Binding an ASCH domain-containing protein with a minibinder

The binder covers a surface of an ASCH domain-containing protein that is built mostly from loops and strands, where lysine and arginine side chains lie among polar and hydrophobic ones. The binder is a 91-residue miniprotein, followed here through a ranked series of variants. All complexes are modelled and all binding outcomes are predicted from them, so nothing is measured.

Target sequence: MKGLLIRSPWIDLILEGKKTWEIRGSNTKKRGRIGLIKSGSGIVYGTVNIVESKELTLDEYKNGSHLHCVSSEDTIQLPYKKTYAWVLDNPIIYDTPIPYQHPMGAVIWVDLSKALNIK

Starting binder sequence: GFNYALDMHKALLRSGWKLIGIRSVPDEENPSIRLIQLYYKFKDSGGDDYYAMLEFDKAEPGSSEAKLYASEDPNFSYDKIDFFELYNLLQ

Folding the sequences together gives this model.
């Protein structure tokens, strides 16, 4: 399973089911269940399902404020040259967050099959 | 002191990132400024490829204005990454 690095407060909004669009500057071909890692914490807080990656127009970005949780005043322009919504569903919050060992060099995605500290 | 672009470049190389390209481009907002873009590639333990770009003012490589980006696919846009967040992950 791959884990996605996400900062607070965005990771909290995803885990709560409030944020279903993760806004990125690149497409992803990854689909299915992924871990959610709070950036800088060394901890996996839960999982979510990636169902789609779609490129957004400015109008779609502006109209998607309730999905990506960026306030409408901050959607005047696209945040990236090409802007993608990674569409998420079915968040799961772990009862006990799981520490992991960050692999040297890893960014964006962490290969959790080797990085998890399994007791 | 901390030399932003140089120290990030060293950290990327030490952590297994490979320098794969260099570009010099004018800054879009101020064309009198010349930017250096260093491009890197990393292969994770699962065999997936990742890309990074370190961008800084050619005249001031130690400046805190250096910017860092990453991508799963260099044919798409790069995502800006917090400079110290990545630097700390590479330590």
């Amino acid at each position: 399973m791959k884990g996605l690095l996400i900062r607070s407060p965005w990771i909290d909004l995803i885990l709560e089911g409030k944020k279903t669009w993760e806004i990125r500057g690149s497409n992803t071909k990854k689909r299915g269940r992924i871990g959610l890692i709070k950036s800088g914490s060394g901890i996996v807080y839960g999982t979510v399902n990636i169902v789609e990656s779609k490129e957004l127009t400015l109008d779609e970005y502006k109209n998607g404020s309730h999905l990506h949780c960026v306030s409408s005043e901050d959607t005047i322009q696209l945040p990236y040259k090409k802007t993608y919504a990674w569409v998420l569903d079915n968040p799961i919050i772990y009862d006990t967050p799981i520490p992991y060992q960050h692999p040297m060099g890893a960014v964006i995605w962490v290969d959790l099959s080797k990085a998890l500290n399994i007791k | 002191g901390f030399n932003y672009a140089l120290d990030m470049h060293k950290a990327l190389l030490r952590s297994g990132w490979k320098l794969i390209g260099i570009r010099s481009v004018p800054d879009e907002e101020n064309p009198s400024i010349r930017l250096i873009q260093l491009y890197y590639k990393f292969k994770d333990s699962g065999g997936d490829d990742y890309y990074a770009m370190l961008e800084f003012d050619k005249a001031e490589p130690g400046s805190s204005e250096a910017k860092l980006y990453a991508s799963e696919d260099p044919n798409f846009s790069y995502d800006k990454i917090d400079f110290f967040e990545l630097y700390n992950l590479l330590q």

Each step makes one or two replacements in the parent, the best design so far. Replacements are always in the binder.

1. Would the D79Y variant be expected to bind the target less well than the starting design? Yes, far less well, by prediction. Binder loop residue D79 lies against target G25 and hydrogen-bonds to the backbone of G25 and S26. With tyrosine, the binder cannot be placed reliably, perhaps because the ring has no room so near the target backbone.

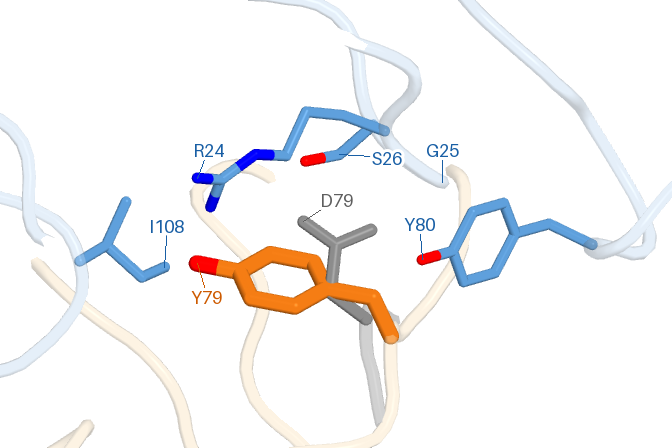
D79Y, laid onto the parent's pose near target G25, S26 and Y80, with the old side chain gray, the new one orange and target residues blue. Here and below, any dashes link polar atoms that lie close in one sampled model; a bond that most other predictions lack is treated as absent in the text.

2. Does the S15Y, L86M variant retain, exceed or fall short of the parent's binding? It is predicted to fall short. In the parent, S15 of the first helix rests on target M104, and L86 of the second on target V107. The variant's placement is uncertain, so contacts cannot show which replacement is responsible.

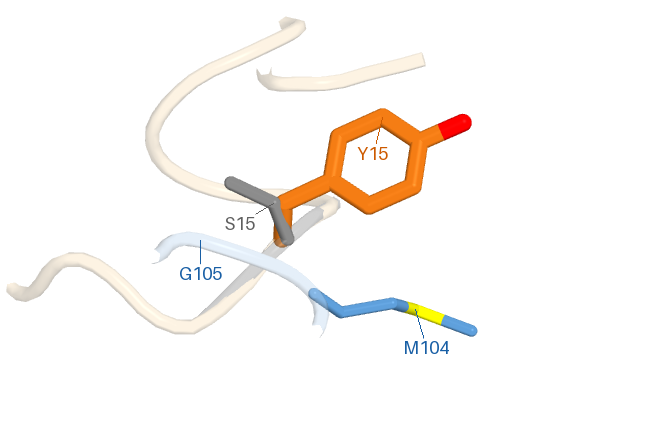
S15Y beside target M104 and G105.

3. Would weaker binding be predicted with F76D? No; far better binding is predicted, and this variant becomes the parent. The binder's loop phenylalanine lies against target S26, N27 and Y84, whereas aspartate only grazes N27, K82 and Y84. Elsewhere, binder E28 gains a salt bridge with target K81, and binder Y50 moves its hydrogen bond from target K2 to K30. A negative charge may suit this lysine-rich edge better than a ring does.

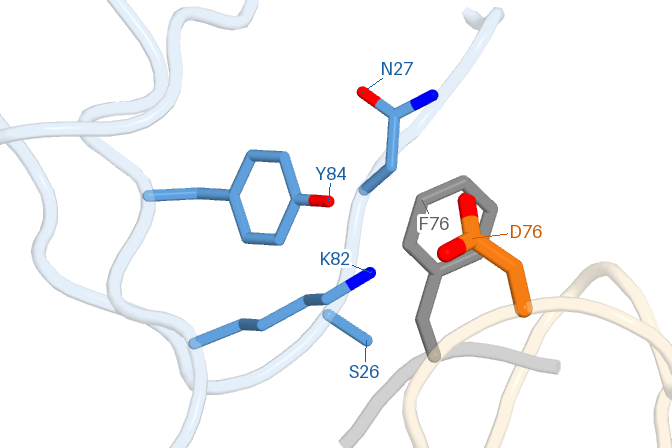
F76D among target S26, N27, K82 and Y84.

4. How would predicted binding shift if the binder took on E72K and L89A? It would likely weaken greatly. Binder loop residue E72 hydrogen-bonds to target T28 and W109 and forms a salt bridge with K30, while L89 in the second helix sits against target L5, H102 and V107. No dependable pose emerges for the variant. Repulsion from target K30 is a plausible cause, though lost leucine packing may contribute.

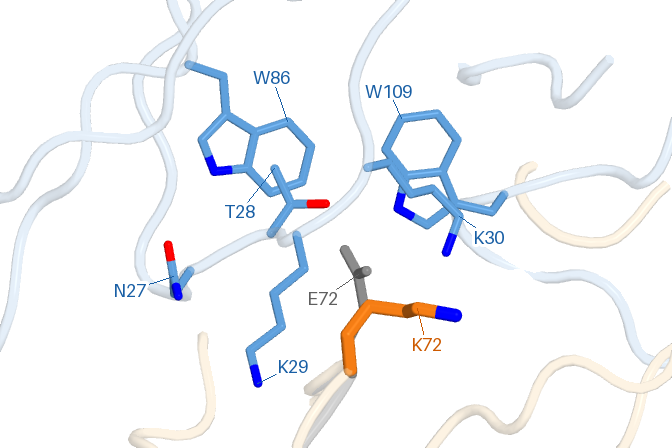
E72K, laid onto the parent's pose near target T28, K30 and W109.

5. Is the G46S variant predicted to bind less well than the parent? No, it is expected to bind about as well. This binder loop position keeps its backbone hydrogen bond to target D111, and serine adds another. The extra bond brings no clear advantage, possibly because it only replaces bonds to water, and the parent stays.

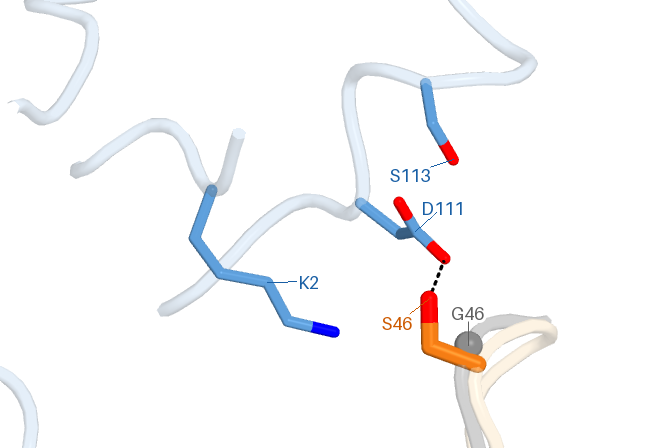
G46S near target K2, D111 and S113.

6. With F42L and D79H, is the parent's binding retained, exceeded or missed? It is missed by a wide predicted margin. On the binder's second strand, F42 covers target M104 and G105, but leucine reaches only G105. Histidine at 79 trades a hydrogen bond to the target G25 backbone for one to S26, and binder E85 loses its bond to target S39. Bulk at 79 is again a suspect, although the two effects are not separated.

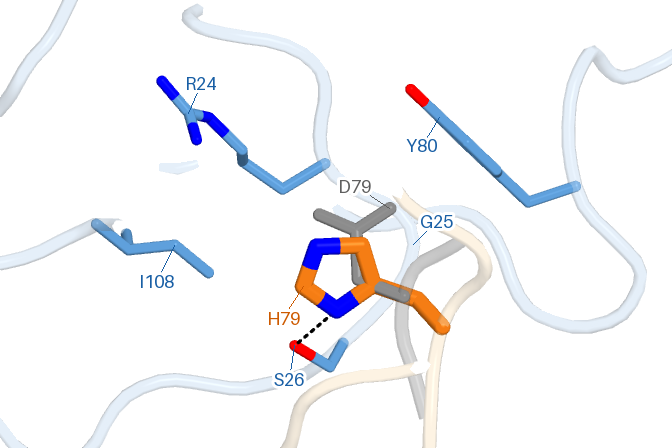
D79H near target R24, G25 and S26.

7. Would the G46S, D79G variant be expected to bind less well? No; better binding is expected, and both replacements carry forward. Binder S46 keeps the backbone bond to target D111. G79 gives up aspartate's packing and hydrogen bond, only brushing target G25 and S26. Since G46S alone changes little, the gain points to D79G, which may let the binder loop settle with less strain.

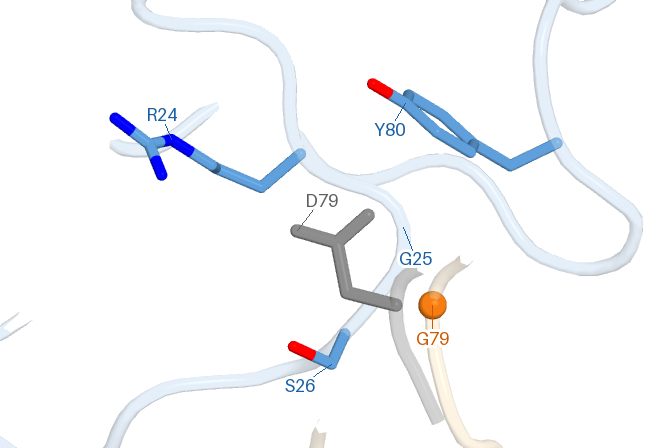
D79G near target R24, G25 and S26.

8. How would binding shift with G79D and K80L? It would probably weaken, according to the prediction. Aspartate restores the hydrogen bond to the target G25 backbone, while neighbouring loop position 80 hardly meets target Y80 as either lysine or leucine. The result fits a preference for a small residue at 79, even at the cost of a bond, though K80L may share the blame.

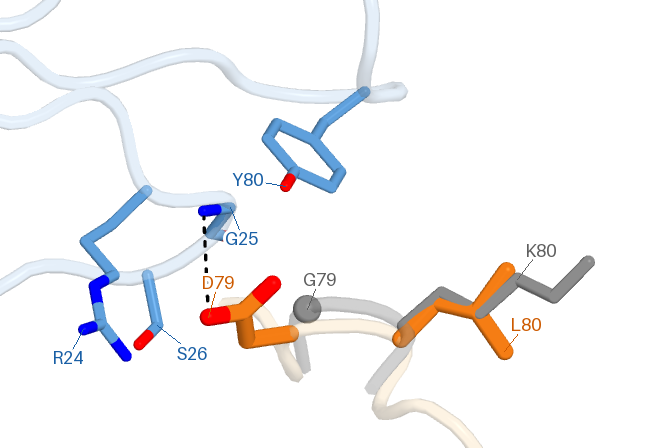
G79D and K80L beside target G25, S26 and Y80.

9. Would the S71E variant be expected to bind less well than the parent? Yes, its predicted binding is far weaker. Serine and glutamate on the binder's fourth strand both make only glancing contact with target S26, so the contacts do not explain the drop.

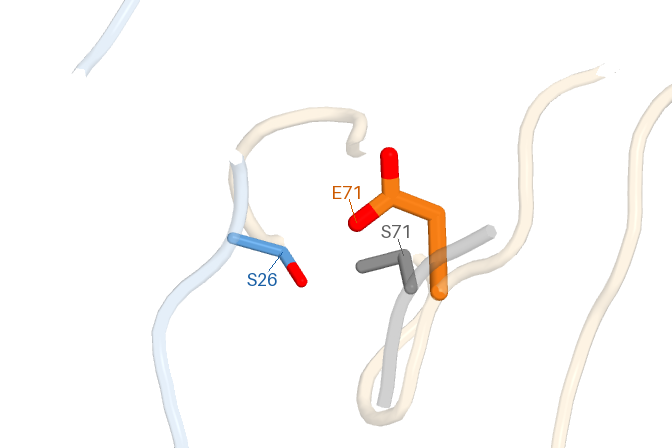
S71E beside target S26.

10. Does the S15H, L89F variant match, exceed or fall short of the parent? Its computed binding falls short. Histidine gains packing on target M104 and a backbone hydrogen bond with G105. Phenylalanine keeps target V107 but exchanges L5 for G105, and binder L90 loses both G105 and V107. The ring may displace its neighbour, although neither replacement is tested alone.

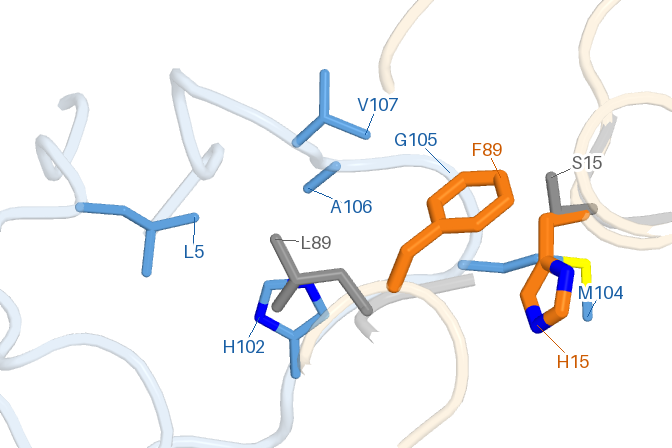
L89F and S15H near target L5, M104, G105 and V107.

11. Is weaker binding predicted for D48M with E85D? Yes, much weaker binding is expected. Methionine on the binder's third strand cannot keep the salt bridge from D48 to target K2. On the second helix, the shorter aspartate still bonds to target S39 but loses the bridge to R7. Both charge pairs vanish together, so either could account for the loss.

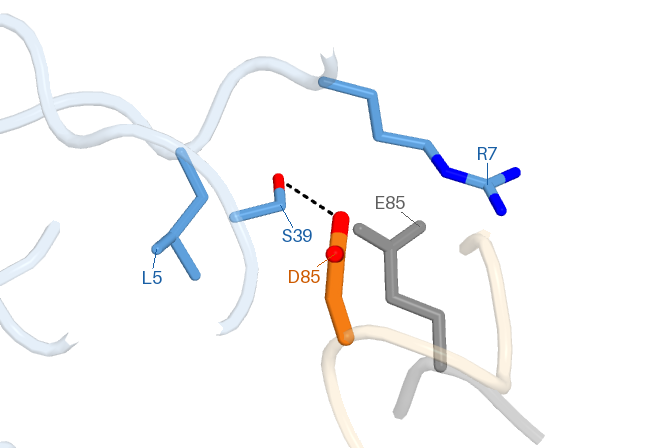
E85D near target L5, R7 and S39.

12. What would happen to binding if the binder took on L89K and L90T? It is predicted to weaken. These leucines in the second helix together cover target L5, G105 and V107. Lysine instead skims target G40, S41, G42 and Y100, and threonine holds no lasting contact. Uncovering this hydrophobic patch is the likely cost.

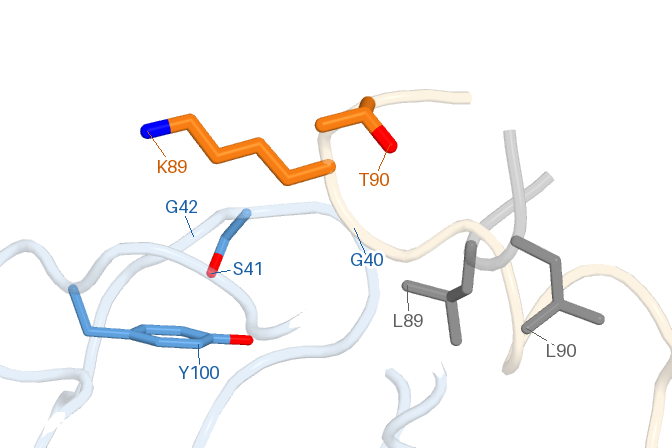
L89K and L90T near target G40, S41, G42 and Y100, with the parent laid onto the variant's pose.

13. Is the S71F, E85A variant predicted to bind less well? Yes, far less well in the model. Alanine removes the links from binder position 85 to target R7 and S39, while phenylalanine, like serine, scarcely reaches target S26. The lost polar bonds offer one explanation, but step 9 shows that position 71 can matter without any visible change in contacts.

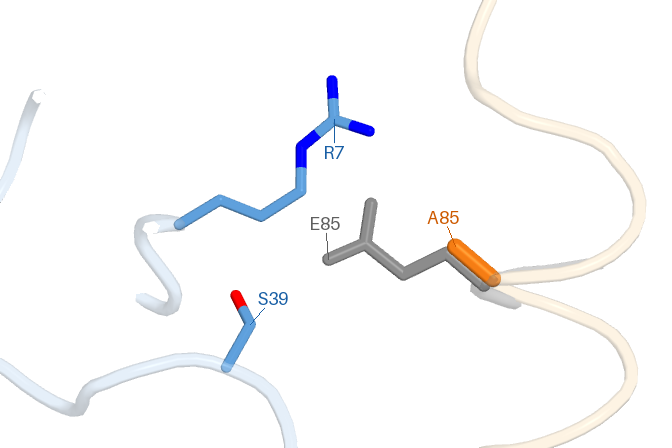
E85A near target R7 and S39.

14. Does the A70F, L86A variant retain, exceed or fall short of the parent's binding? It is predicted to exceed it, and becomes the new parent. On the binder's fourth strand, A70 hardly reaches the target, whereas phenylalanine spreads over target V107, I108 and W109. Binder A86 still meets target V107, though binder W17 loses that contact. The ring probably fills hydrophobic space, and the smaller residue at 86 may make room, but the credit belongs to the pair.

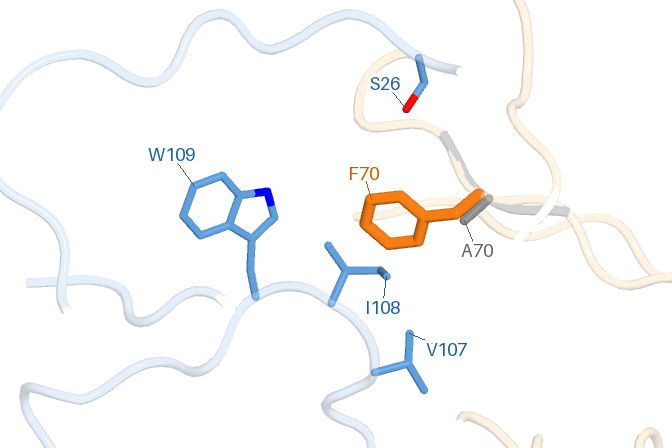
A70F with target S26, V107, I108 and W109.

15. Would weaker binding be expected with S15N? No, comparable binding is predicted, and the parent stays. Asparagine in the first helix rests on target M104, which serine only brushes, but that contact appears to add little.

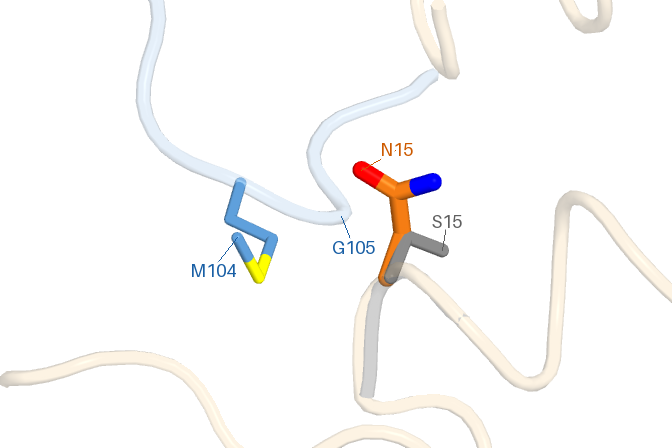
S15N beside target M104 and G105.

16. How would computed binding shift with S15N and L89N together? It would probably not shift, so neither is kept. Binder N15 meets target M104 and makes a backbone hydrogen bond with G105. Binder N89 loses leucine's packing on target L5 and V107, but hydrogen-bonds to H102 and the V107 backbone. Since S15N alone is neutral, these polar bonds seem to offset the lost packing.

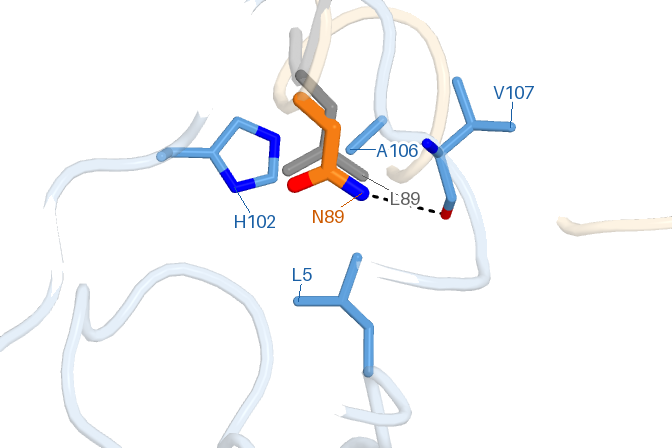
L89N near target L5, H102, A106 and V107.

17. Would the G79A variant be expected to bind less well than the parent? No, it is predicted to bind about as well, and glycine stays. Alanine settles against target G25, and binder S77 regains a hydrogen bond to that residue's backbone. The loop evidently tolerates a methyl group, suggesting that small size matters more than glycine's flexibility.

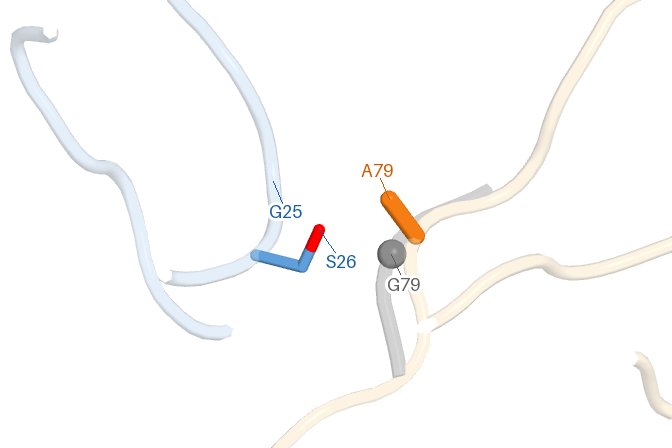
G79A beside target G25 and S26.

18. Does the F42D, S46N variant retain, exceed or fall short of the parent's binding? It retains it in the prediction, without displacing the parent. Aspartate loses most of the ring's contact with target M104 and G105. Asparagine keeps the backbone bond to target D111 but drops serine's side-chain bonds to D111 and S113. Neither old side chain appears essential.

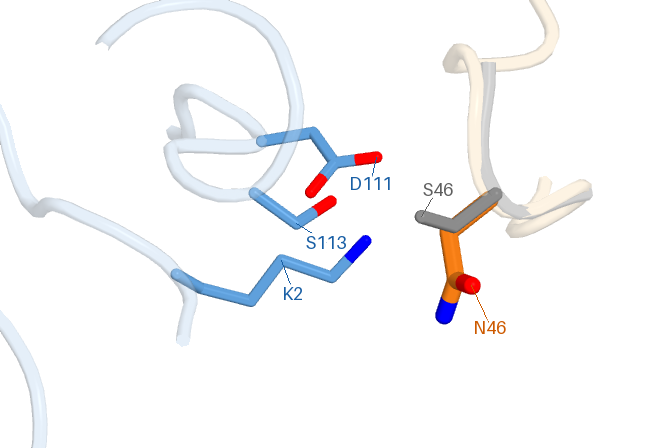
S46N near target K2, D111 and S113.

The best design overall comes from step 14. It carries G46S, A70F, F76D, D79G and L86A, and its predicted binding is far better than that of the start.

Final binder sequence: GFNYALDMHKALLRSGWKLIGIRSVPDEENPSIRLIQLYYKFKDSSGDDYYAMLEFDKAEPGSSEAKLYFSEDPNDSYGKIDFFEAYNLLQ

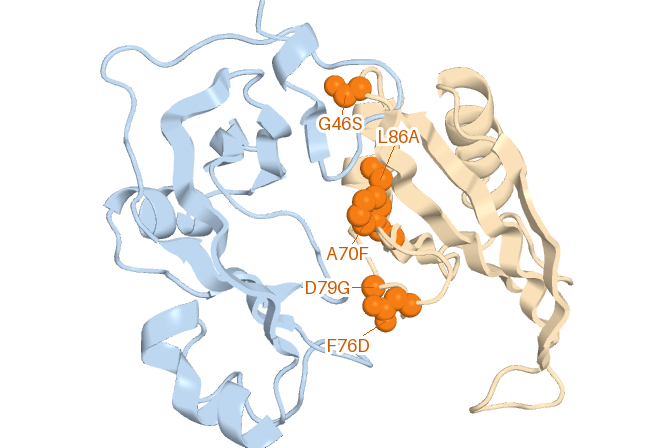
The final complex, with the target pale blue, the binder pale orange and the side chains that differ from the start as orange spheres.

The predictions favor a binder that surrounds a hydrophobic centre with acidic side chains. At the centre, binder F70, paired with a small A86, covers target V107, I108 and W109, while binder L89 and L90 extend the packing to target L5, H102 and G105. Around it, binder D44 and D48 pair with target K2, E72 with target K30, and D82 and E85 with target R7. Aspartate is preferred to phenylalanine at binder position 76, and glycine or alanine suits 79. Positions 15, 42 and 46 allow some variation, and 89 accepts a hydrogen-bonding asparagine.

The predictions disfavor a bulky residue at 79 and glutamate in place of S71. On the evidence of paired replacements, they also disfavor reversing the charge at 72, removing or shortening the acids at 48 and 85, and changes at 89 and 90 that take position 90 off the hydrophobic patch.